# Designing a minibinder against the flagellar protein FliJ

The binder covered a largely helical surface of FliJ, a flagellar protein from Comamonadaceae. The surface ran along two helical stretches and the loop between them, mixing aromatic and aliphatic side chains with glutamines, serines and arginines. Nothing was measured in a laboratory: every structure and outcome here was computed.

Target sequence: MKVRTCWSALEIKAEQLVAQLRAETGQSLKLLESLSSSKQRVDQMYHEYHSQATAMTSATGMSGVQNHRQFMLQLQSLRERVDNDIGKTRRYLSVLEQRTVEAETERLKMQSLMDNDKLAVQNYENRREQRNMDELGVMQFNRARAA

Starting binder, 90 residues: PSEEEVERVLERVREELRDLPVRVRVRPAGPGSPFVFLRIELPDGSASNFGMRLRDVVEFIELMPFHLSDEEFEETLREDAEFARRFARR

In silico complex, binder last:
């Protein structure tokens, strides 16, 4: 009787997947942090220029009005893209979290099956040792009677 | 803004955009104005013009490539230039 090697192989595979998923989660969290920083920078710039629109117009004339408008449109477009990327990254993190839970559950299941095999091997070894001791006792008893 | 300050910012913008086939110019918006005009020109002659304070130019340029591929950035500039031309005609 022996511990079945299939549980060990499957546990290692599950452990590798968990490690991969956690690494991807870490990378995605760093990306989310960078996106959040970019959003803060873009929002600050947008707010600042929006509040100064009248001053910009007065200082720069008609061509300045158009160039300011183009800048504000580009800032708004960038805000929308950053918000979209934040949303995508959060949804991906949610998927990674779900997959990590599933993979860790599978790893623990394989570990439990390995532990059950180890207990069964130990119980088999204990019963075999007791039977060997009983057989030795019977042989010694039979020798003594012959004597 | 001084000529020296403008040149320093322009050099930083050119470094930031070194991997793109663009030409970049920065010029003051007018006498006494705190604003500059940033012009980015593509090889096909398309160009975008943005009005902002000189101190914000580098940050603006850092934010755009950070979130866009080279192709997306070029296309954004073309779309902006096309929109600006149509708006100016009206």
């Amino acid at each position: 009787m022996k511990v079945r090697t299939c549980w060990s192989a499957l546990e290692i595979k599950a452990e590798q997947l968990v490690a991969q998923l956690r690494a991807e989660t870490g990378q995605s969290l760093k990306l989310l942090e960078s996106l959040s920083s970019s959003k803060q920078r873009v929002d600050q710039m947008y707010h600042e220029y929006h509040s100064q629109a009248t001053a910009m117009t007065s200082a720069t004339g008609m061509s300045g009005v158009q160039n300011h408008r183009q800048f504000m449109l580009q800032l708004q477009s960038l805000r929308e893209r950053v918000d979209n990327d934040i949303g995508k990254t959060r949804r991906y993190l949610s998927v990674l979290e779900q997959r990590t839970v599933e993979a860790e559950t599978e790893r623990l299941k394989m570990q439990s099956l390995m532990d059950n095999d180890k207990l069964a091997v130990q119980n088999y070894e204990n019963r075999r040792e007791q039977r060997n001791m009983d057989e030795l006792g019977v042989m010694q008893f039979n020798r003594a009677r012959a004597a | 803004p001084s000529e020296e300050e403008v040149e320093r910012v322009l050099e930083r913008v050119r470094e930031e955009l070194r991997d793109l086939p663009v030409r970049v110019r920065v010029r003051p918006a007018g006498p006494g104005s705190p604003f500059v005009f940033l012009r980015i020109e593509l090889p096909d002659g398309s160009a975008s013009n943005f009005g902002m304070r000189l101190r914000d130019v580098v940050e603006f340029i850092e934010l755009m490539p950070f979130h866009l591929s080279d192709e997306e950035f070029e296309e954004t500039l073309r779309e902006d230039a096309e929109f600006a031309r149509r708006f100016a005609r009206r």

In the starting model, the binder's third strand lay against target Y49, N67, Q70, F71 and Q74. Its second helix reached across target S38, R41, M45 and L78, and its third helix met the stretch from target Q66 to R81. In each round, a script made one or more substitutions in the current lead, the best design up to that point. Substitutions always refer to the binder.

Round 1. F83M, in the third helix, left predicted binding about the same. Methionine rested against target L73 as phenylalanine had, suggesting that this contact did not need an aromatic ring. The starting design remained the current lead.

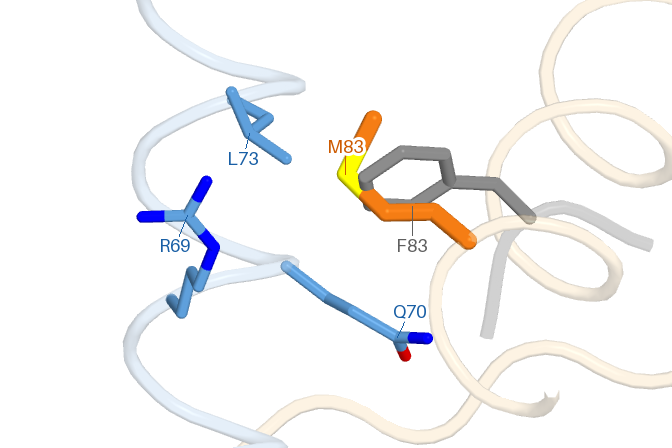
F83M beside target R69, Q70 and L73, with the old side chain in gray, the new one in orange and target residues in blue. In every panel, a dashed line is a polar contact in that particular model; a bond that most other predictions lack is treated as absent in the text.

Round 2. With R53T, in the loop after the third strand, predicted binding was weaker. Arginine had lain against target Y49, hydrogen-bonded to it through the backbone, and also bonded to target Q52. The variant could not be placed reliably, but short, beta-branched threonine may have covered the tyrosine poorly or distorted the loop. It was dropped.

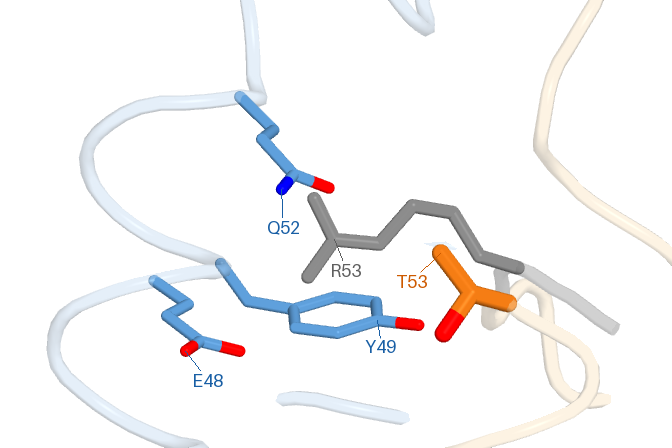
R53T with target E48, Y49 and Q52.

Round 3. N49D+M52T+H67M was expected to be a weaker binder and was set aside. On the binder's third strand, N49 had only grazed the target, while M52 had nestled against target Y49 and F71. Binder H67, in the second helix, had hydrogen-bonded to target S38 and touched target L78, R81 and V82. Losing nonpolar cover or that hydrogen bond could have hurt, but the new pose was uncertain and the effects could not be separated.

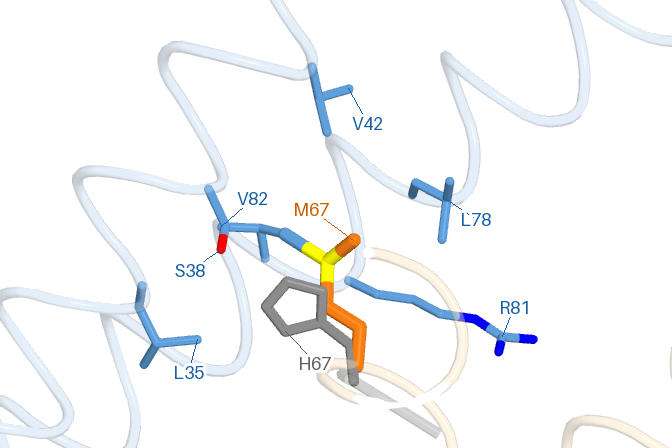
H67M among target S38, L78, R81 and V82.

Round 4. Predicted binding was essentially unchanged by F83R. Arginine only brushed target R69 and L73, so phenylalanine's packing against the latter seemed dispensable. The current lead stayed in place.

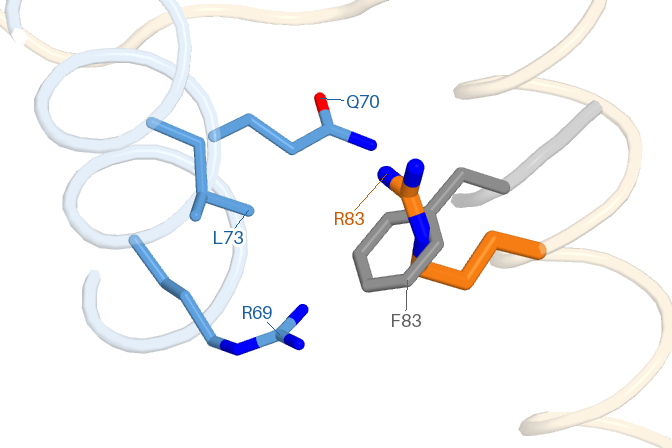
F83R near target R69, Q70 and L73.

Round 5. F83E made no appreciable difference to predicted binding and was not kept. Glutamate traded the contact with target L73 for a salt bridge to target R69. Exposed charge pairs often add little because water competes for both partners, which may have been the case here.

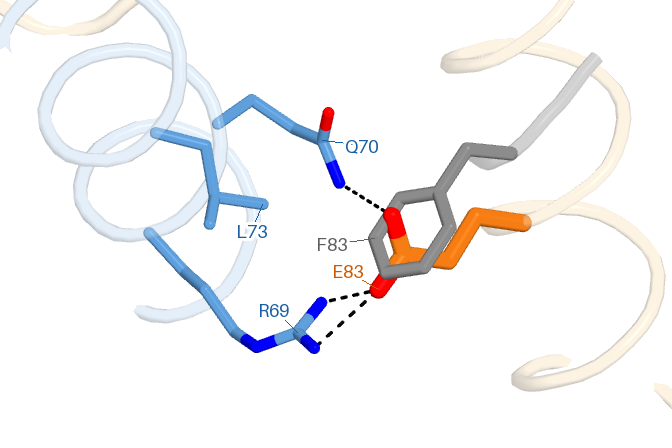
F83E alongside target R69, Q70 and L73.

Round 6. F35V+L63A+A88P gave weaker predicted binding and was discarded. Binder F35, in a loop, had covered target M56, A59 and T60, and binder L63, in the second helix, had fitted against target S38, R41 and V42. Binder A88 had scarcely reached the target, but proline there could have disturbed the end of the third helix. Without a trustworthy model of the new complex, both lost packing and a strained helix remained possible causes.

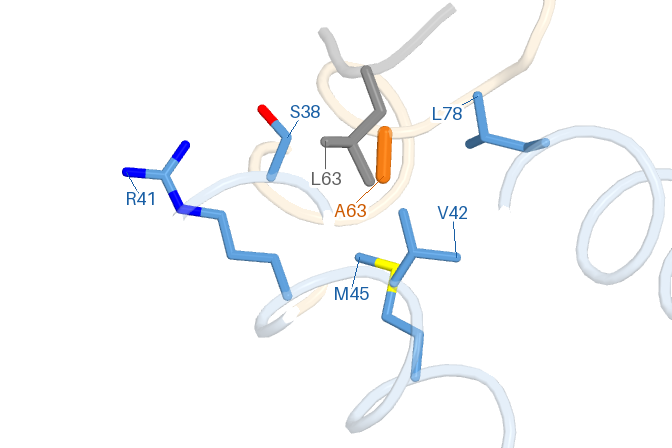
L63A facing target S38, R41 and V42.

Round 7. Predicted binding was weaker for R53E+L63G+E72Q, so the starting design still led. The original residues had supplied, respectively, contacts with target Y49 and Q52, packing around target V42, and a salt bridge from the third helix to target R81. No dependable pose emerged. Glycine offers no side chain for packing and tends to loosen helices, although either charge change could also have contributed.

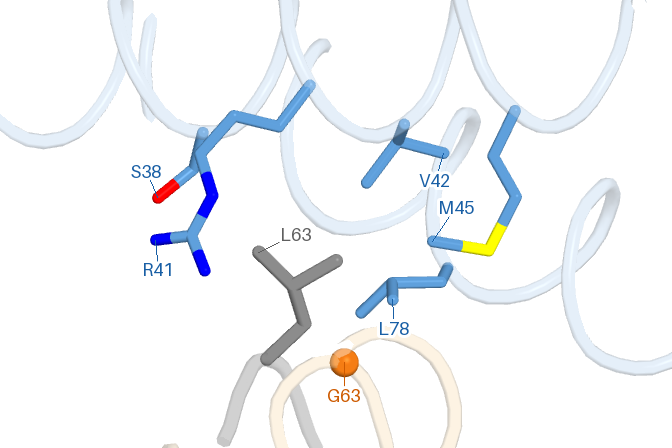
L63G, with the variant laid onto the earlier design's pose, near target S38, R41 and V42.

Round 8. F50Y, on the third strand, made predicted binding stronger. Tyrosine sat against target Q70, F71 and Q74, just as phenylalanine had, so the contacts did not explain the gain. A ring with a hydroxyl may simply have suited a patch that combined an aromatic residue with polar amides. This variant became the current lead.

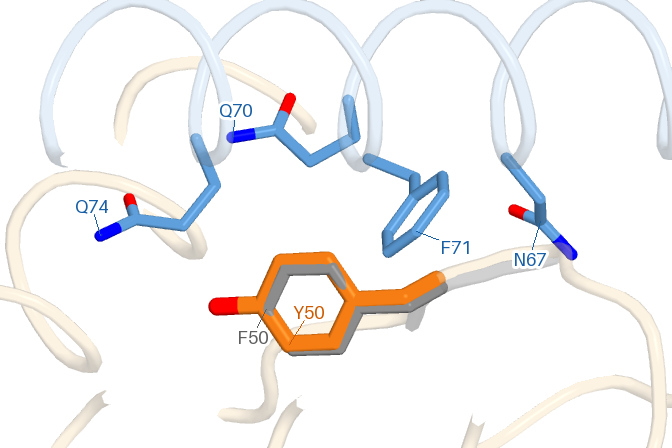
F50Y against target N67, Q70, F71 and Q74.

Round 9. Adding D80N, in the third helix, produced what was expected to be a stronger binder. Aspartate had hydrogen-bonded to target Q70; asparagine stayed against that residue but bonded to target Q74. Binder Y50 also gained a hydrogen bond to target Q74, and binder F37 reached target S63. Because an amide can donate as well as accept, asparagine may have supported a better network around the glutamines. D80N was carried forward with F50Y.

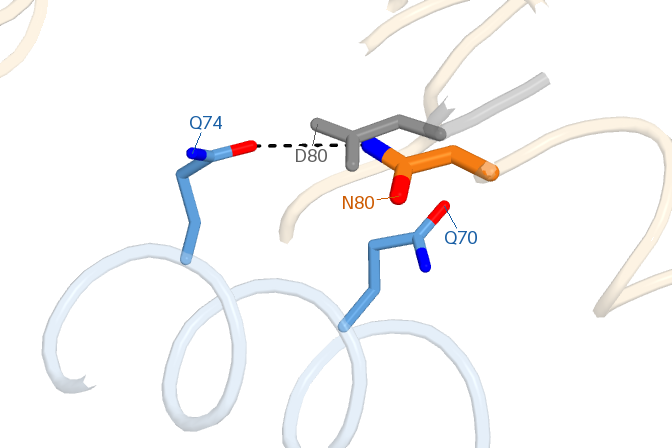
D80N with target Q70 and Q74.

Round 10. M64A, in the second helix, led to weaker predicted binding and was rejected. Methionine had lain across target Q74 and L78, whereas alanine hardly reached the leucine. New contacts elsewhere, including a hydrogen bond from binder T76 to target Q74, apparently did not make up for the missing nonpolar bulk.

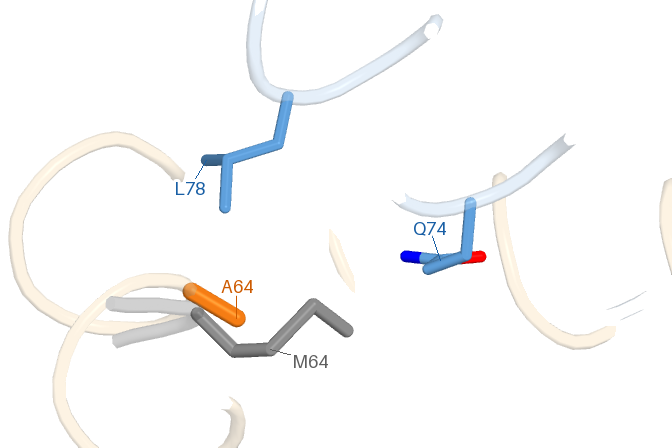
M64A opposite target Q74 and L78.

Round 11. R53Q+D56F+M64N was expected to be a far weaker binder and went no further. Binder R53 and D56, the latter in the second helix, had both hydrogen-bonded to target Y49, while binder M64 had covered target Q74 and L78. The variant's placement was unreliable. Disturbing both patches together might account for the large loss, but no single substitution could be blamed.

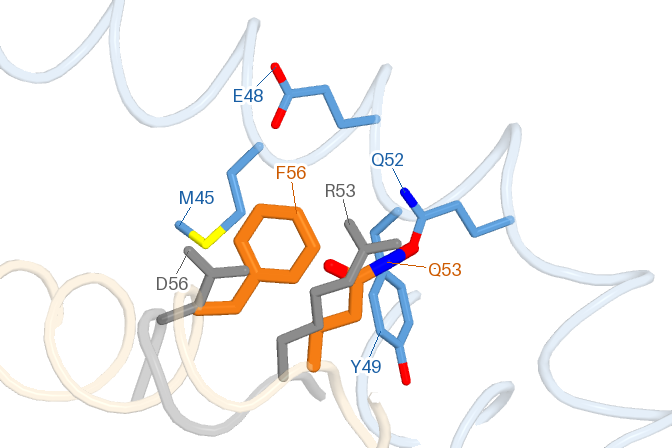
D56F and R53Q around target M45, E48, Y49 and Q52.

Round 12. With R53L, predicted binding held about level. Leucine gave up the hydrogen bond to target Q52, but kept the backbone bond to target Y49 and leaned on that tyrosine. Read alongside the threonine of round 2, this suggested that side-chain shape and loop geometry mattered more here than positive charge. The current lead retained arginine.

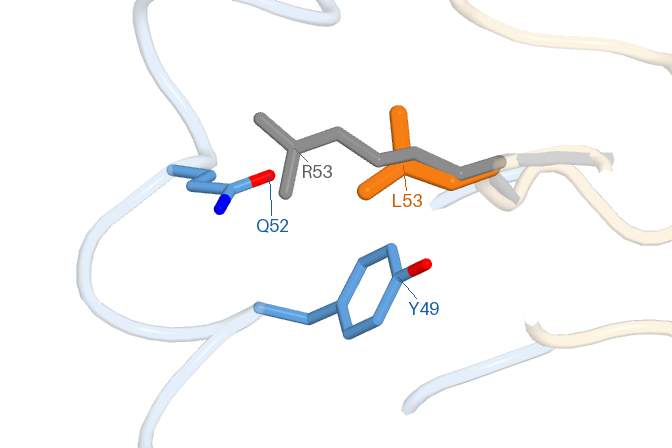
R53L next to target Y49 and Q52.

Round 13. A29L+L68F+F83A was expected to bind about as well as the current lead and was not adopted. In the binder's loops, L29 touched target T60 as alanine had, and F68 settled against target L78 and R81, where leucine had made only glancing contact. Binder A83 lost touch with target R69. Although further packing appeared elsewhere, the gains were either unimportant or offset.

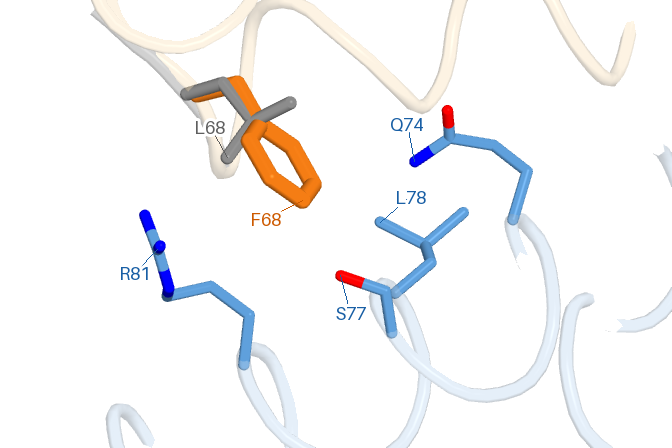
L68F near target Q74, S77, L78 and R81.

Round 14. Predicted binding became stronger with F66K, in the second helix. Phenylalanine had merely skimmed target S34, L35 and S38, whereas lysine hydrogen-bonded to target S34 and S38. Binder N80 also gained a backbone hydrogen bond to target Q70. A flexible donor probably suited the serines better than a nonpolar ring, despite the nearby positive charge of target R41. F66K joined the current lead.

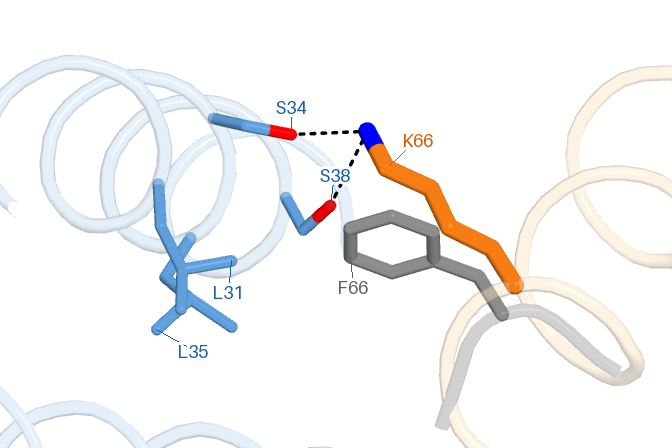
F66K beside target L31, S34, L35 and S38.

Round 15. V26L, on the first strand, left predicted binding much as it was. Neither valine nor leucine made a lasting contact with the target. Some contacts with target R41 and R69 slipped away elsewhere at no evident cost, and the substitution was not retained.

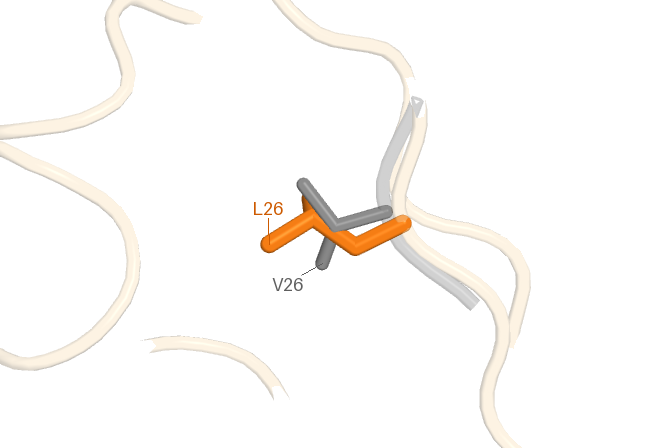
V26L, with no target residue close enough to be drawn.

Round 16. Y50S+E59W+E62D made predicted binding weaker and was dropped. Serine kept the hydrogen bond to target Q74 and the contact with target F71, but lost the ring's packing against target Q70 and Q74. In the second helix, tryptophan added contacts with target V42 and L75, while the salt bridges from binder E59 and E62 to target R41 disappeared. The missing ring, the lost charge pairing or both may have outweighed the added bulk.

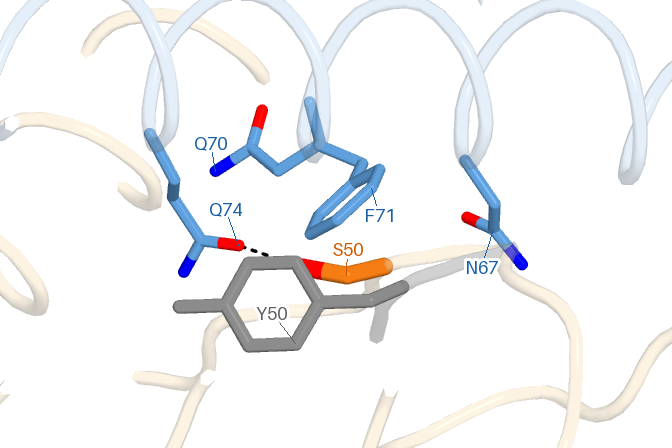
Y50S with target N67, Q70, F71 and Q74.

Round 17. The F60Y variant, altered in the second helix, was expected to be a weaker binder. Phenylalanine had nestled among target F71, Q74 and L75. Tyrosine hydrogen-bonded to target Q74 but touched target L78 instead of L75, and binder L63 and M64 lost their respective contacts with target V42 and Q74. The same added hydroxyl that helped in round 8 seemed to upset the fit in this more hydrophobic spot. Phenylalanine stayed.

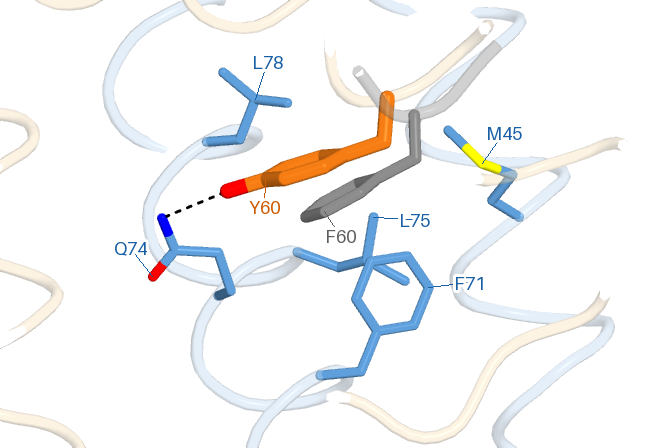
F60Y among target M45, F71, Q74, L75 and L78.

Round 18. With F35I+P65V+F83R, predicted binding was stronger, and all three were kept. Isoleucine preserved the loop contact with target M56, arginine only brushed target L73 where phenylalanine had packed, and binder position 65 had no lasting target contact before or after. Binder K66 gained a hydrogen bond to the backbone of target S34 and binder D56 reached target M45, while the salt bridge from binder E62 to target R41 was lost. Removing proline may have let the second helix form more regularly, but P65V was never tested alone.

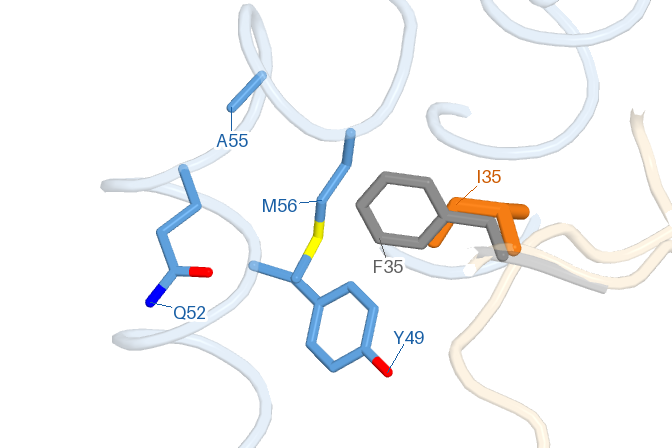
F35I near target Y49, Q52, A55 and M56.

The best design overall came from round 18 and carried F35I+F50Y+P65V+F66K+D80N+F83R. Its predicted binding was far stronger than that of the starting design, and its interface was modelled with confidence.

Final binder sequence: PSEEEVERVLERVREELRDLPVRVRVRPAGPGSPIVFLRIELPDGSASNYGMRLRDVVEFIELMVKHLSDEEFEETLRENAERARRFARR

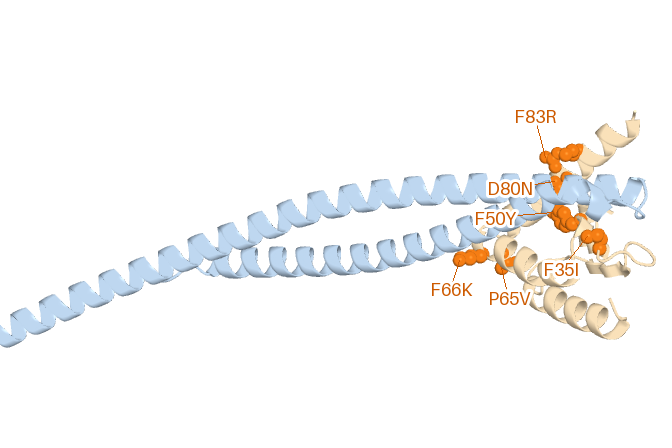
The whole final complex, with the target in pale blue, the binder in pale orange and side chains that differ from the start as orange spheres.

Taken together, the predictions favored a binder with a snug nonpolar center over target F71, L75 and L78, bordered by hydrogen-bonding groups. On the binder, that meant phenylalanine at position 60 and a long nonpolar side chain such as methionine at 64, with tyrosine at 50 and asparagine at 80 engaging target Q70 and Q74. Lysine at binder position 66 suited target S34 and S38, and either arginine or leucine at 53 served against target Y49. Binder M52, D56, E59, L63, H67 and E72 also stayed in the interface, with the glutamates paired to target R41 and R81, although the evidence for keeping them came only from combined substitutions. Binder position 83 tolerated very different side chains.

The predictions disfavored threonine at binder position 53, alanine at 64, tyrosine at 60, and combinations that stripped away established packing and polar pairs. An extra hydrogen bond or salt bridge did not by itself ensure stronger predicted binding; polar groups appeared to help where they found a partner and left the central packing intact.